The target is an ArsR family transcriptional regulator.

Target sequence: MQEQDYRITLDGVPVEEDSIEAVCRSLKAASHPLRLKIMCLLKNTDMTVQEIVDHVGTTQSNVSQHLAIMRDKGLLLSSKVSNRVYYRLSDSHVALLDACSPLK

Starting minibinder sequence: SEEEEEEEEAFEEVLKAAMELLKEAEKGDIEAGEYAIALISWYLTVFGTDPEQIEILKELAKKATEYIKKALNQ

A model of the two together, with the target as the first chain:
């Protein structure tokens, strides 16, 4: 069992040329301290905007703008449950972050 | 090539964000250190083929680990 197998096969992440460009776009979008913090918060749980705001300590408007960017770039999905909107990481990015969290 | 340009752009963005996170980790922000390591690990998992980039990013991840350990010993 080699580390390379985890790096190459990251569950749900294609490694073809088109997927390479998509992963580059995702890495560029995640290369922002606030957006990366949001991704790590959403790794194992869905959250509303207010719950995210409570953890990151900036304005709801600022968080909402970052969430829109992240969703547009394919990092996040949203769903409506009752009268609340929840955000979650896409399944491919959950698997990627799990593989890249060496401090657990 | 075009793929090499995309990789270099992603590297520069990752490097910039990791360095910003390391500044906070040095001040004792353990989560910032963890975020830096996660971002670096993500990049290296996907692209880790350029020896110079690998060395730079591994050195930053090592510093983040050291800052986290220091903060945990407070």
């Amino acid at each position: 069992m080699q580390e390379q197998d985890y790096r190459i096969t990251l569950d749900g992440v294609p490694v073809e040329e088109d997927s390479i460009e998509a992963v580059c776009r995702s890495l560029k979008a995640a290369s922002h301290p606030l957006r990366l913090k949001i991704m790590c918060l959403l790794k194992n749980t869905d959250m509303t905007v207010q719950e995210i705001v409570d953890h990151v300590g900036t304005t709801q408007s600022n968080v909402s703008q970052h969430l829109a960017i992240m969703r547009d770039k394919g990092l996040l999905l949203s769903s409506k449950v009752s009268n609340r909107v929840y955000y979650r990481l896409s399944d491919s990015h959950v698997a990627l972050l799990d593989a890249c969290s060496p401090l657990k | 090539s075009e793929e090499e340009e995309e990789e270099e752009e992603a590297f520069e963005e990752v490097l910039k964000a990791a360095m910003e996170l390391l500044k906070e980790a040095e001040k004792g922000d353990i989560e910032a250190g963890e975020y830096a390591i996660a971002l670096i690990s993500w990049y290296l998992t996907v692209f880790g083929t350029d020896p110079e980039q690998i060395e730079i990013l591994k050195e930053l991840a090592k510093k983040a680990t050291e800052y986290i350990k220091k903060a945990l010993n407070q």

All structures and outcomes here are computed predictions, not measurements.

The first step changes the binder's alanine 10 to arginine, leucine 44 to valine and phenylalanine 47 to methionine, and the call is that predicted binding is down. In the starting design, which stays the baseline, Phe47 on helix 2 rests against target Ile20, Cys24 and Leu27, while Ala10 on helix 1 grazes target Cys24 and Lys28. Arginine may be unwelcome beside that lysine, but the variant cannot be placed reliably.

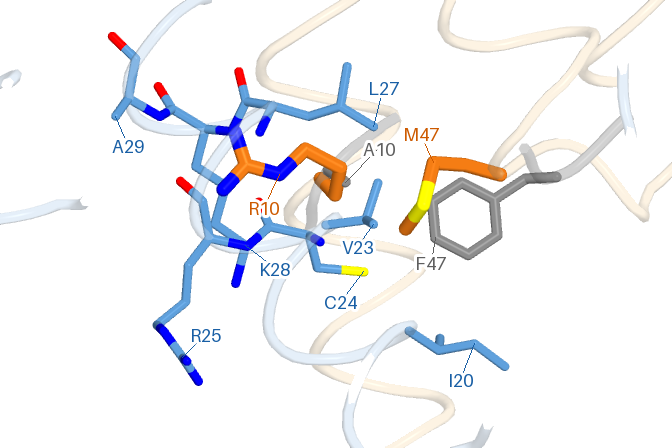
Phenylalanine 47 to methionine and alanine 10 to arginine, overlaid on the baseline pose near target Cys24, Leu27 and Lys28, with old side chains gray, new ones orange and target residues blue. Dashes in these pictures mark polar contacts in a single prediction; only those that persist from model to model count as bonds in the text.

Introduced together, glutamate 13 to threonine, glutamate 20 to tyrosine and tyrosine 43 to tryptophan are a predicted setback for binding. Binder Glu13 lies against target Lys28, so threonine may give up a useful charge pairing. The new contacts are too uncertain to check this.

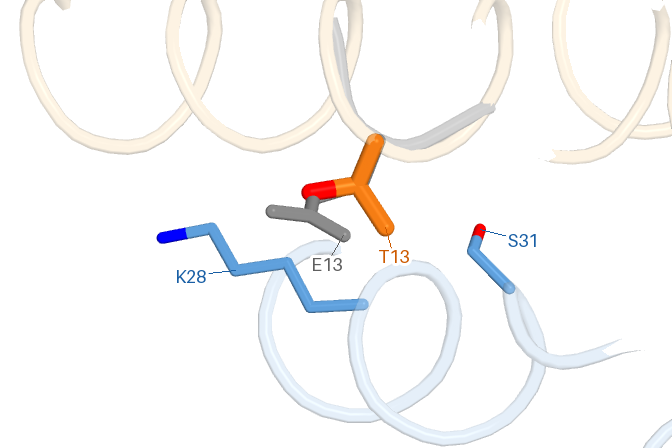
Glutamate 13 to threonine, overlaid on the baseline pose beside target Lys28 and Ser31.

Assessed with glutamate 20 to asparagine, glutamate 34 to asparagine, tyrosine 35 to phenylalanine and threonine 45 to lysine, the binder is predicted to underperform the baseline. Beforehand, its Tyr35 covers target Leu36, Lys37 and Cys40, and its Glu34 meets target Leu103. No dependable pose emerges afterward, and no single substitution can be blamed.

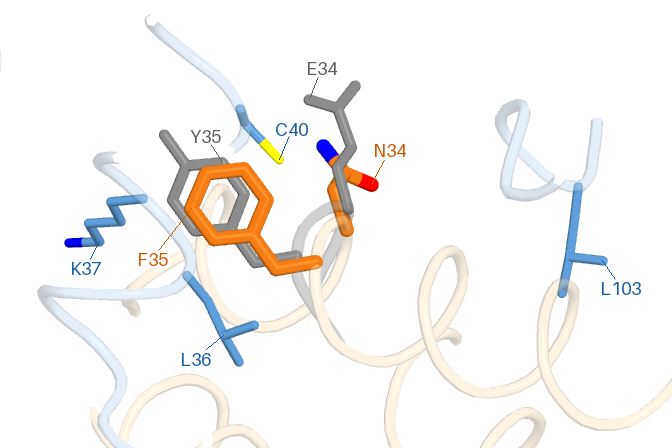
Tyrosine 35 to phenylalanine and glutamate 34 to asparagine, near target Leu36, Lys37, Cys40 and Leu103.

Applied together, glutamate 6 to tyrosine, glutamate 9 to glutamine, valine 14 to isoleucine and tryptophan 42 to leucine are predicted to be detrimental to binding. Both glutamates form salt bridges with target Lys28, and binder Trp42 fills a largely nonpolar site including target Leu27, Ala30, Met39 and Leu96. Losing either the charges or the large ring could matter, though the new pose is unresolved.

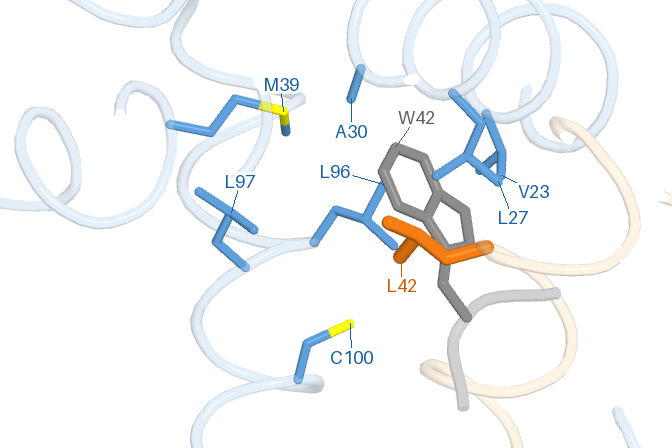
Tryptophan 42 to leucine, among target Leu27, Ala30, Met39 and Leu96.

Changing alanine 38 to methionine renders the modelled binder far stickier toward the target. From helix 2, alanine only brushes target Cys100, whereas methionine settles against target Cys40, Leu97 and Cys100. Its long, flexible, nonpolar side chain probably fills space that alanine leaves empty. This becomes the baseline.

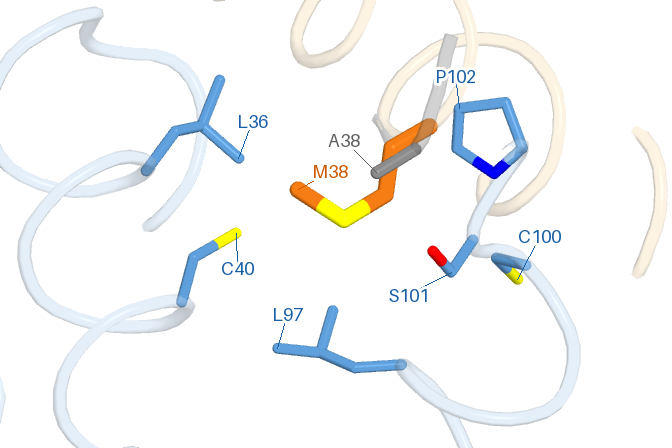
Alanine 38 to methionine, among target Cys40, Leu97 and Cys100.

With tryptophan 42 to methionine in place, the binder is expected to underperform the baseline. Methionine keeps target Met39 and Leu96 and adds Leu97 and Cys100, but gives up Ser26, Leu27, Ala30 and His93. A slender chain apparently cannot span this site as the broad indole ring does.

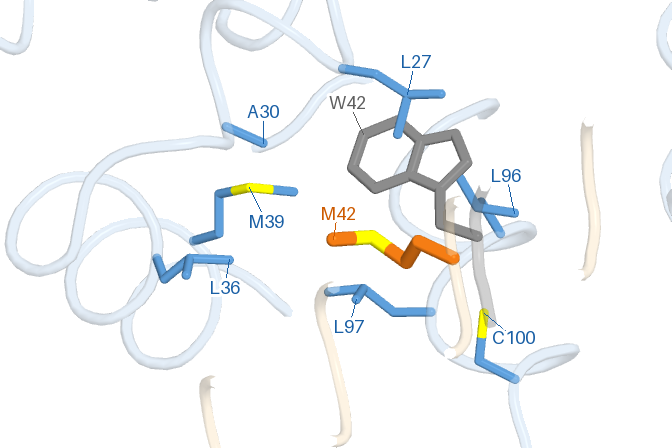
Tryptophan 42 to methionine, among target Leu27, Met39, Leu96 and Leu97.

The call for glutamate 6 to aspartate, glutamate 9 to aspartate and tyrosine 35 to arginine is that predicted binding is sharply down. Shorter acids may struggle to bridge to target Lys28, and arginine puts positive charge where tyrosine meets target Leu36 and Lys37. Without a trustworthy pose, both ideas remain conjecture.

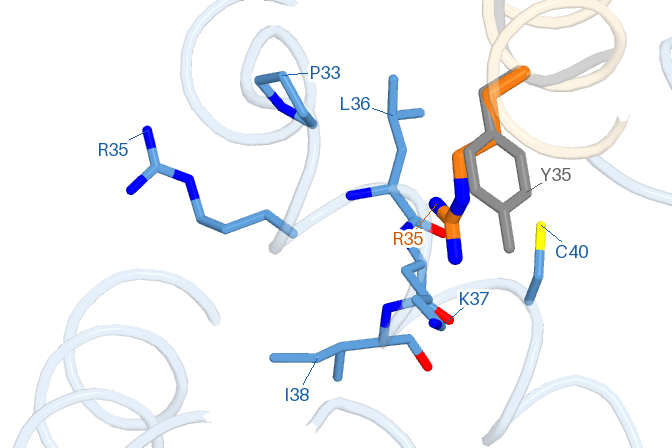
Tyrosine 35 to arginine, overlaid on the baseline pose near target Leu36, Lys37 and Cys40.

Introduced as a set, alanine 10 to tyrosine, alanine 17 to valine, isoleucine 37 to tyrosine and tyrosine 43 to glutamine are a major predicted setback. The original residues touch target Cys24, Ser31, Pro102 and Leu27, respectively. Enlarging the alanines may crowd helix 1 against the target, but the variant's position is uncertain.

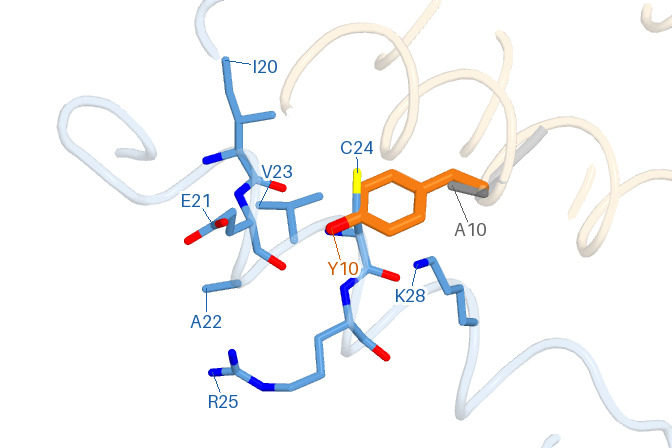
Alanine 10 to tyrosine, overlaid on the baseline pose near target Cys24 and Lys28.

Assessed with glutamate 13 to glycine, isoleucine 37 to methionine and leucine 39 to valine, the binder falls far below the baseline in predicted binding. Its Met37 retains target Pro102, but Gly13 loses target Lys28, and Val39 holds target Leu36 while losing Ser31. Thinner packing and glycine's tendency to loosen helices are both plausible causes.

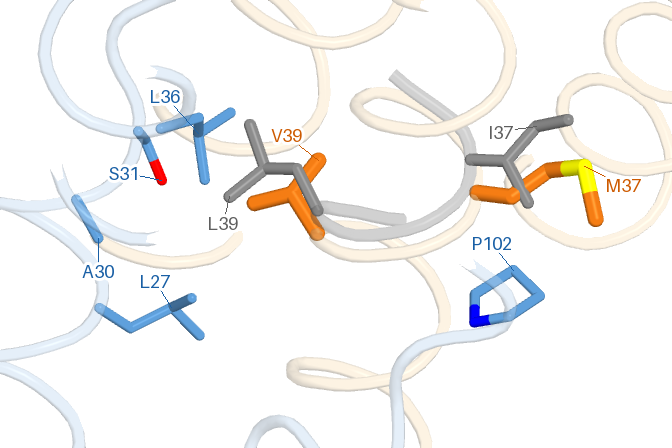
Leucine 39 to valine and isoleucine 37 to methionine, near target Ser31, Leu36 and Pro102.

Applied to this binder, valine 14 to proline, serine 41 to threonine and phenylalanine 47 to tryptophan are predicted to be highly detrimental. Binder Val14 and Phe47 both lean on target Leu27, and Ser41 on target Cys100. Proline may distort helix 1 and tryptophan may be too bulky, though no clear arrangement emerges.

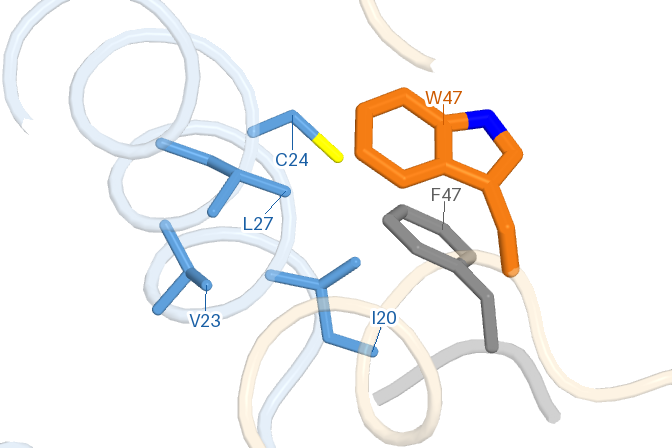
Phenylalanine 47 to tryptophan, beside target Ile20, Val23, Cys24 and Leu27.

Changing glutamate 3 to leucine, glutamate 6 to proline, glutamate 20 to tyrosine and glutamate 34 to asparagine renders the modelled binder much less sticky. These glutamates contact target Ile20, Cys24, Pro33 and Pro102, respectively, and their replacements cannot be located with confidence. Proline cannot keep the salt bridge to target Lys28 and may disturb helix 1.

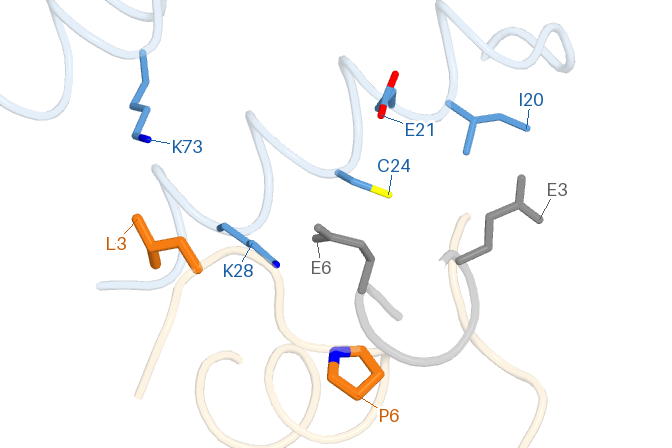
Glutamate 6 to proline and glutamate 3 to leucine, near target Ile20, Cys24 and Lys28.

With glutamate 7 to leucine, glutamate 34 to arginine and isoleucine 37 to threonine in place, the binder is predicted to roughly match the baseline. Position 7 still only skims target Cys24, position 34 shifts from target Pro102 to Leu103, and position 37 lets go of Pro102. These edges seem tolerant, but the substitutions are not kept.

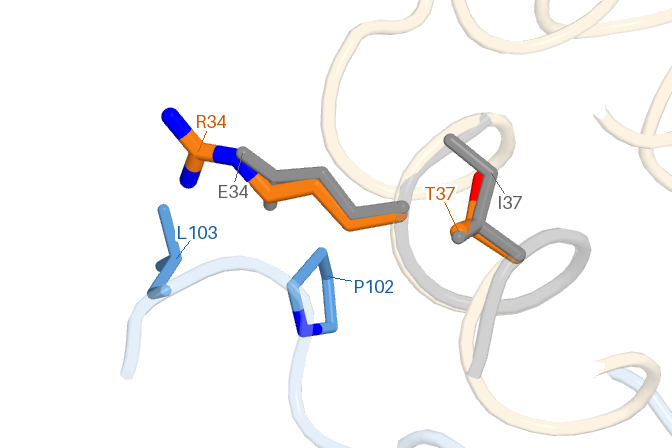
Glutamate 34 to arginine and isoleucine 37 to threonine, beside target Pro102 and Leu103.

Here is the call for phenylalanine 47 to valine: predicted binding is up. The ring presses on target Val23, Cys24 and Leu27, which valine only grazes, and binder Glu7 gains contact with target Ile20. The contacts do not readily explain the gain, though less bulk may let the helices seat better. Val47 joins the baseline.

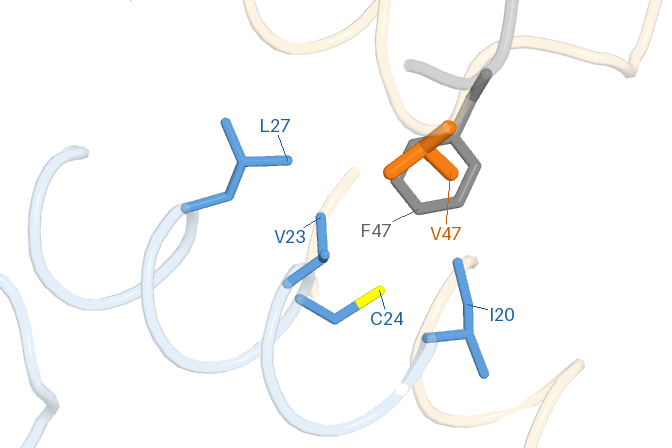
Phenylalanine 47 to valine, beside target Ile20, Val23, Cys24 and Leu27.

Introduced alone, leucine 39 to isoleucine is a severe setback for predicted binding. Leucine fits against target Ser31 and Leu36, while the variant finds no convincing pose. Isoleucine, like the valine tried earlier, branches next to the backbone, which suggests that this site needs leucine's shape as well as its hydrophobicity.

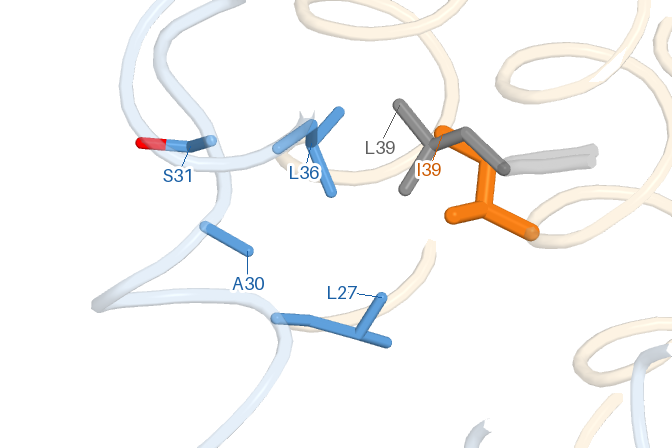
Leucine 39 to isoleucine, near target Ser31 and Leu36.

Assessed with alanine 10 to tyrosine alone, the binder is predicted to underperform the baseline by a wide margin. Tyrosine keeps alanine's contact with target Cys24, hydrogen bonds to its backbone and reaches target Lys28. However, binder Glu3 loses target Ile20, and binder Glu6 loses target Cys24 and its salt bridge to Lys28. The ring probably props the start of helix 1 away.

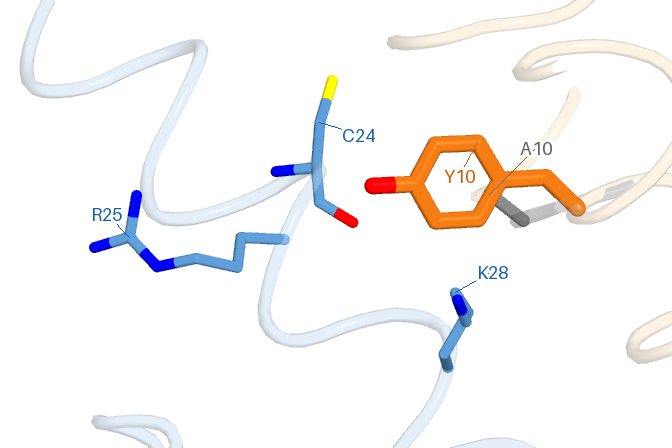
Alanine 10 to tyrosine, beside target Cys24, Arg25 and Lys28.

Applied together, glutamate 2 to aspartate, glutamate 31 to alanine and methionine 38 to arginine are predicted to be strongly detrimental. Neither glutamate packs closely, whereas binder Met38 nestles among target Cys40, Leu97 and Cys100. Charge in that nonpolar site is the likeliest cause, although it is not isolated and the new pose is unreliable.

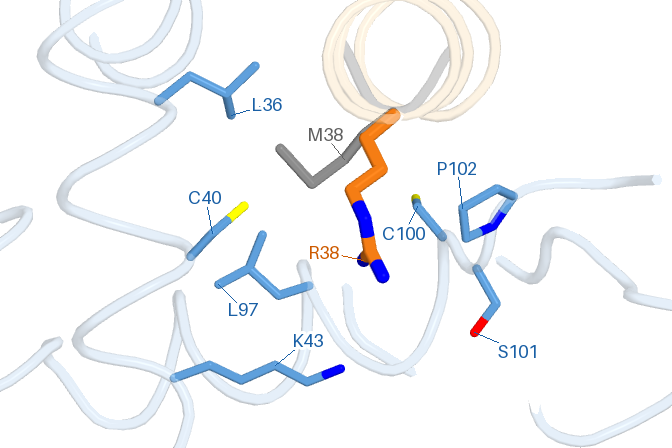
Methionine 38 to arginine, among target Cys40, Leu97 and Cys100.

Changing alanine 17 to threonine, tyrosine 35 to leucine and threonine 49 to arginine renders the modelled binder stickier. Where alanine simply touches target Ser31, threonine hydrogen bonds to its backbone and extends to target His32 and Pro33. Binder Leu35 preserves tyrosine's contacts, and Arg49, in a loop, just reaches target Ile20. Threonine offers an appealing explanation, but the credit is shared, and all three enter the baseline.

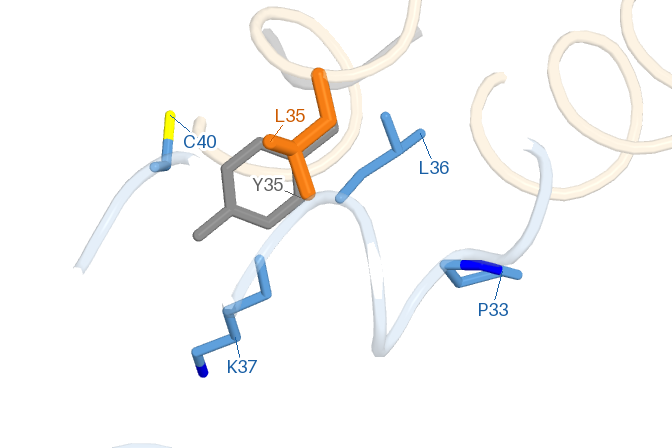
Tyrosine 35 to leucine, beside target Pro33, Leu36, Lys37 and Cys40.

With glutamate 6 to asparagine, serine 41 to asparagine, tyrosine 43 to phenylalanine and threonine 45 to leucine in place, the binder is predicted to outbind the baseline. Its Asn41 adds a hydrogen bond to the backbone of target Cys100, Leu45 reaches target Ile8, and Phe43 stays on target Leu27. Binder Asn6 gives up the salt bridge to target Lys28, but also removes a negative charge near target Glu21. All four are carried forward, their separate contributions unknown.

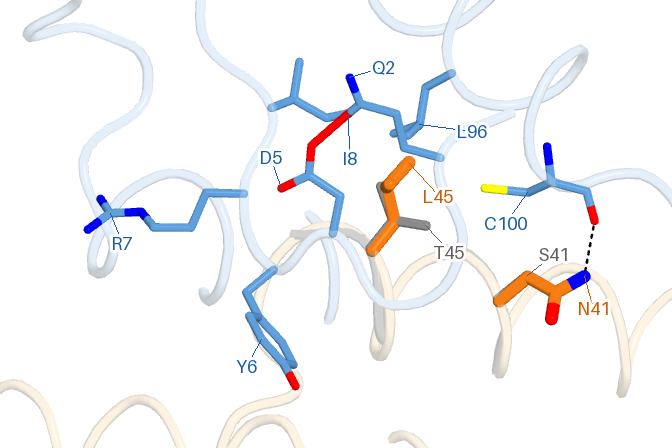
Threonine 45 to leucine and serine 41 to asparagine, near target Ile8, Leu96 and Cys100.

The call for leucine 45 to isoleucine is that predicted binding is about flat. Isoleucine trades packing against target Ile8 for glancing contact with target Ala99 and Cys100, suggesting that the Ile8 contact is dispensable. The baseline keeps leucine.

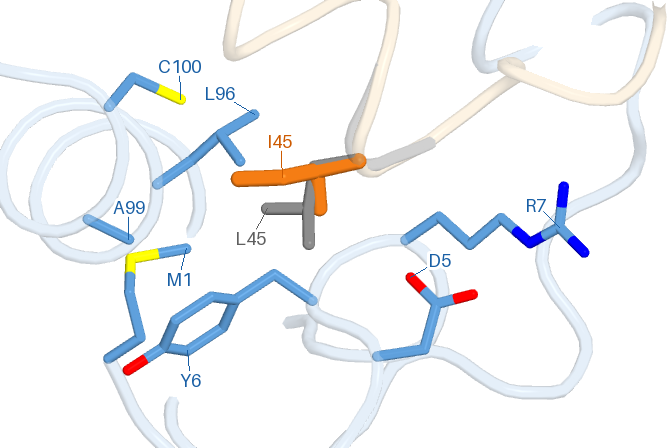
Leucine 45 to isoleucine, near target Leu96, Ala99 and Cys100.

The best design overall carries Asn6, Thr17, Leu35, Met38, Asn41, Phe43, Leu45, Val47 and Arg49, and is predicted to bind far better than the start, with a confidently modelled interface.

Final sequence: SEEEENEEEAFEEVLKTAMELLKEAEKGDIEAGELAIMLINWFLLVVGRDPEQIEILKELAKKATEYIKKALNQ

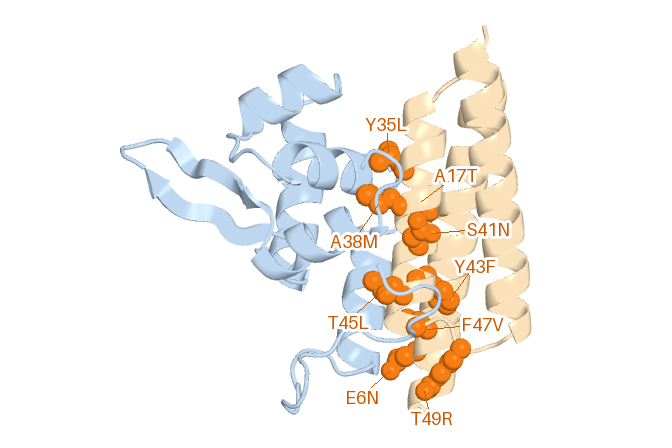
The whole final complex, with the target pale blue, the binder pale orange and side chains that differ from the start as orange spheres.

The predictions favor a closely fitted nonpolar core on binder helix 2. Single substitutions support methionine at 38 reaching target Cys40, Leu97 and Cys100, leucine at 39 against target Ser31 and Leu36, and tryptophan at 42 spanning from target Leu27 to Leu96. They also prefer small residues near target Cys24, with alanine at binder position 10 and valine at 47.

Grouped substitutions give less direct support to polar side chains that hydrogen bond to the target backbone, namely binder Thr17 and Asn41, and to nonpolar ones at binder positions 35 and 43. Position 45 accepts leucine or isoleucine, and binder Glu9 and Glu13 remain beside target Lys28. The predictions disfavor a bulky ring at 10, branching next to the backbone at 39 and a smaller residue at 42, and probably also charge at 38 and proline or glycine within helix 1.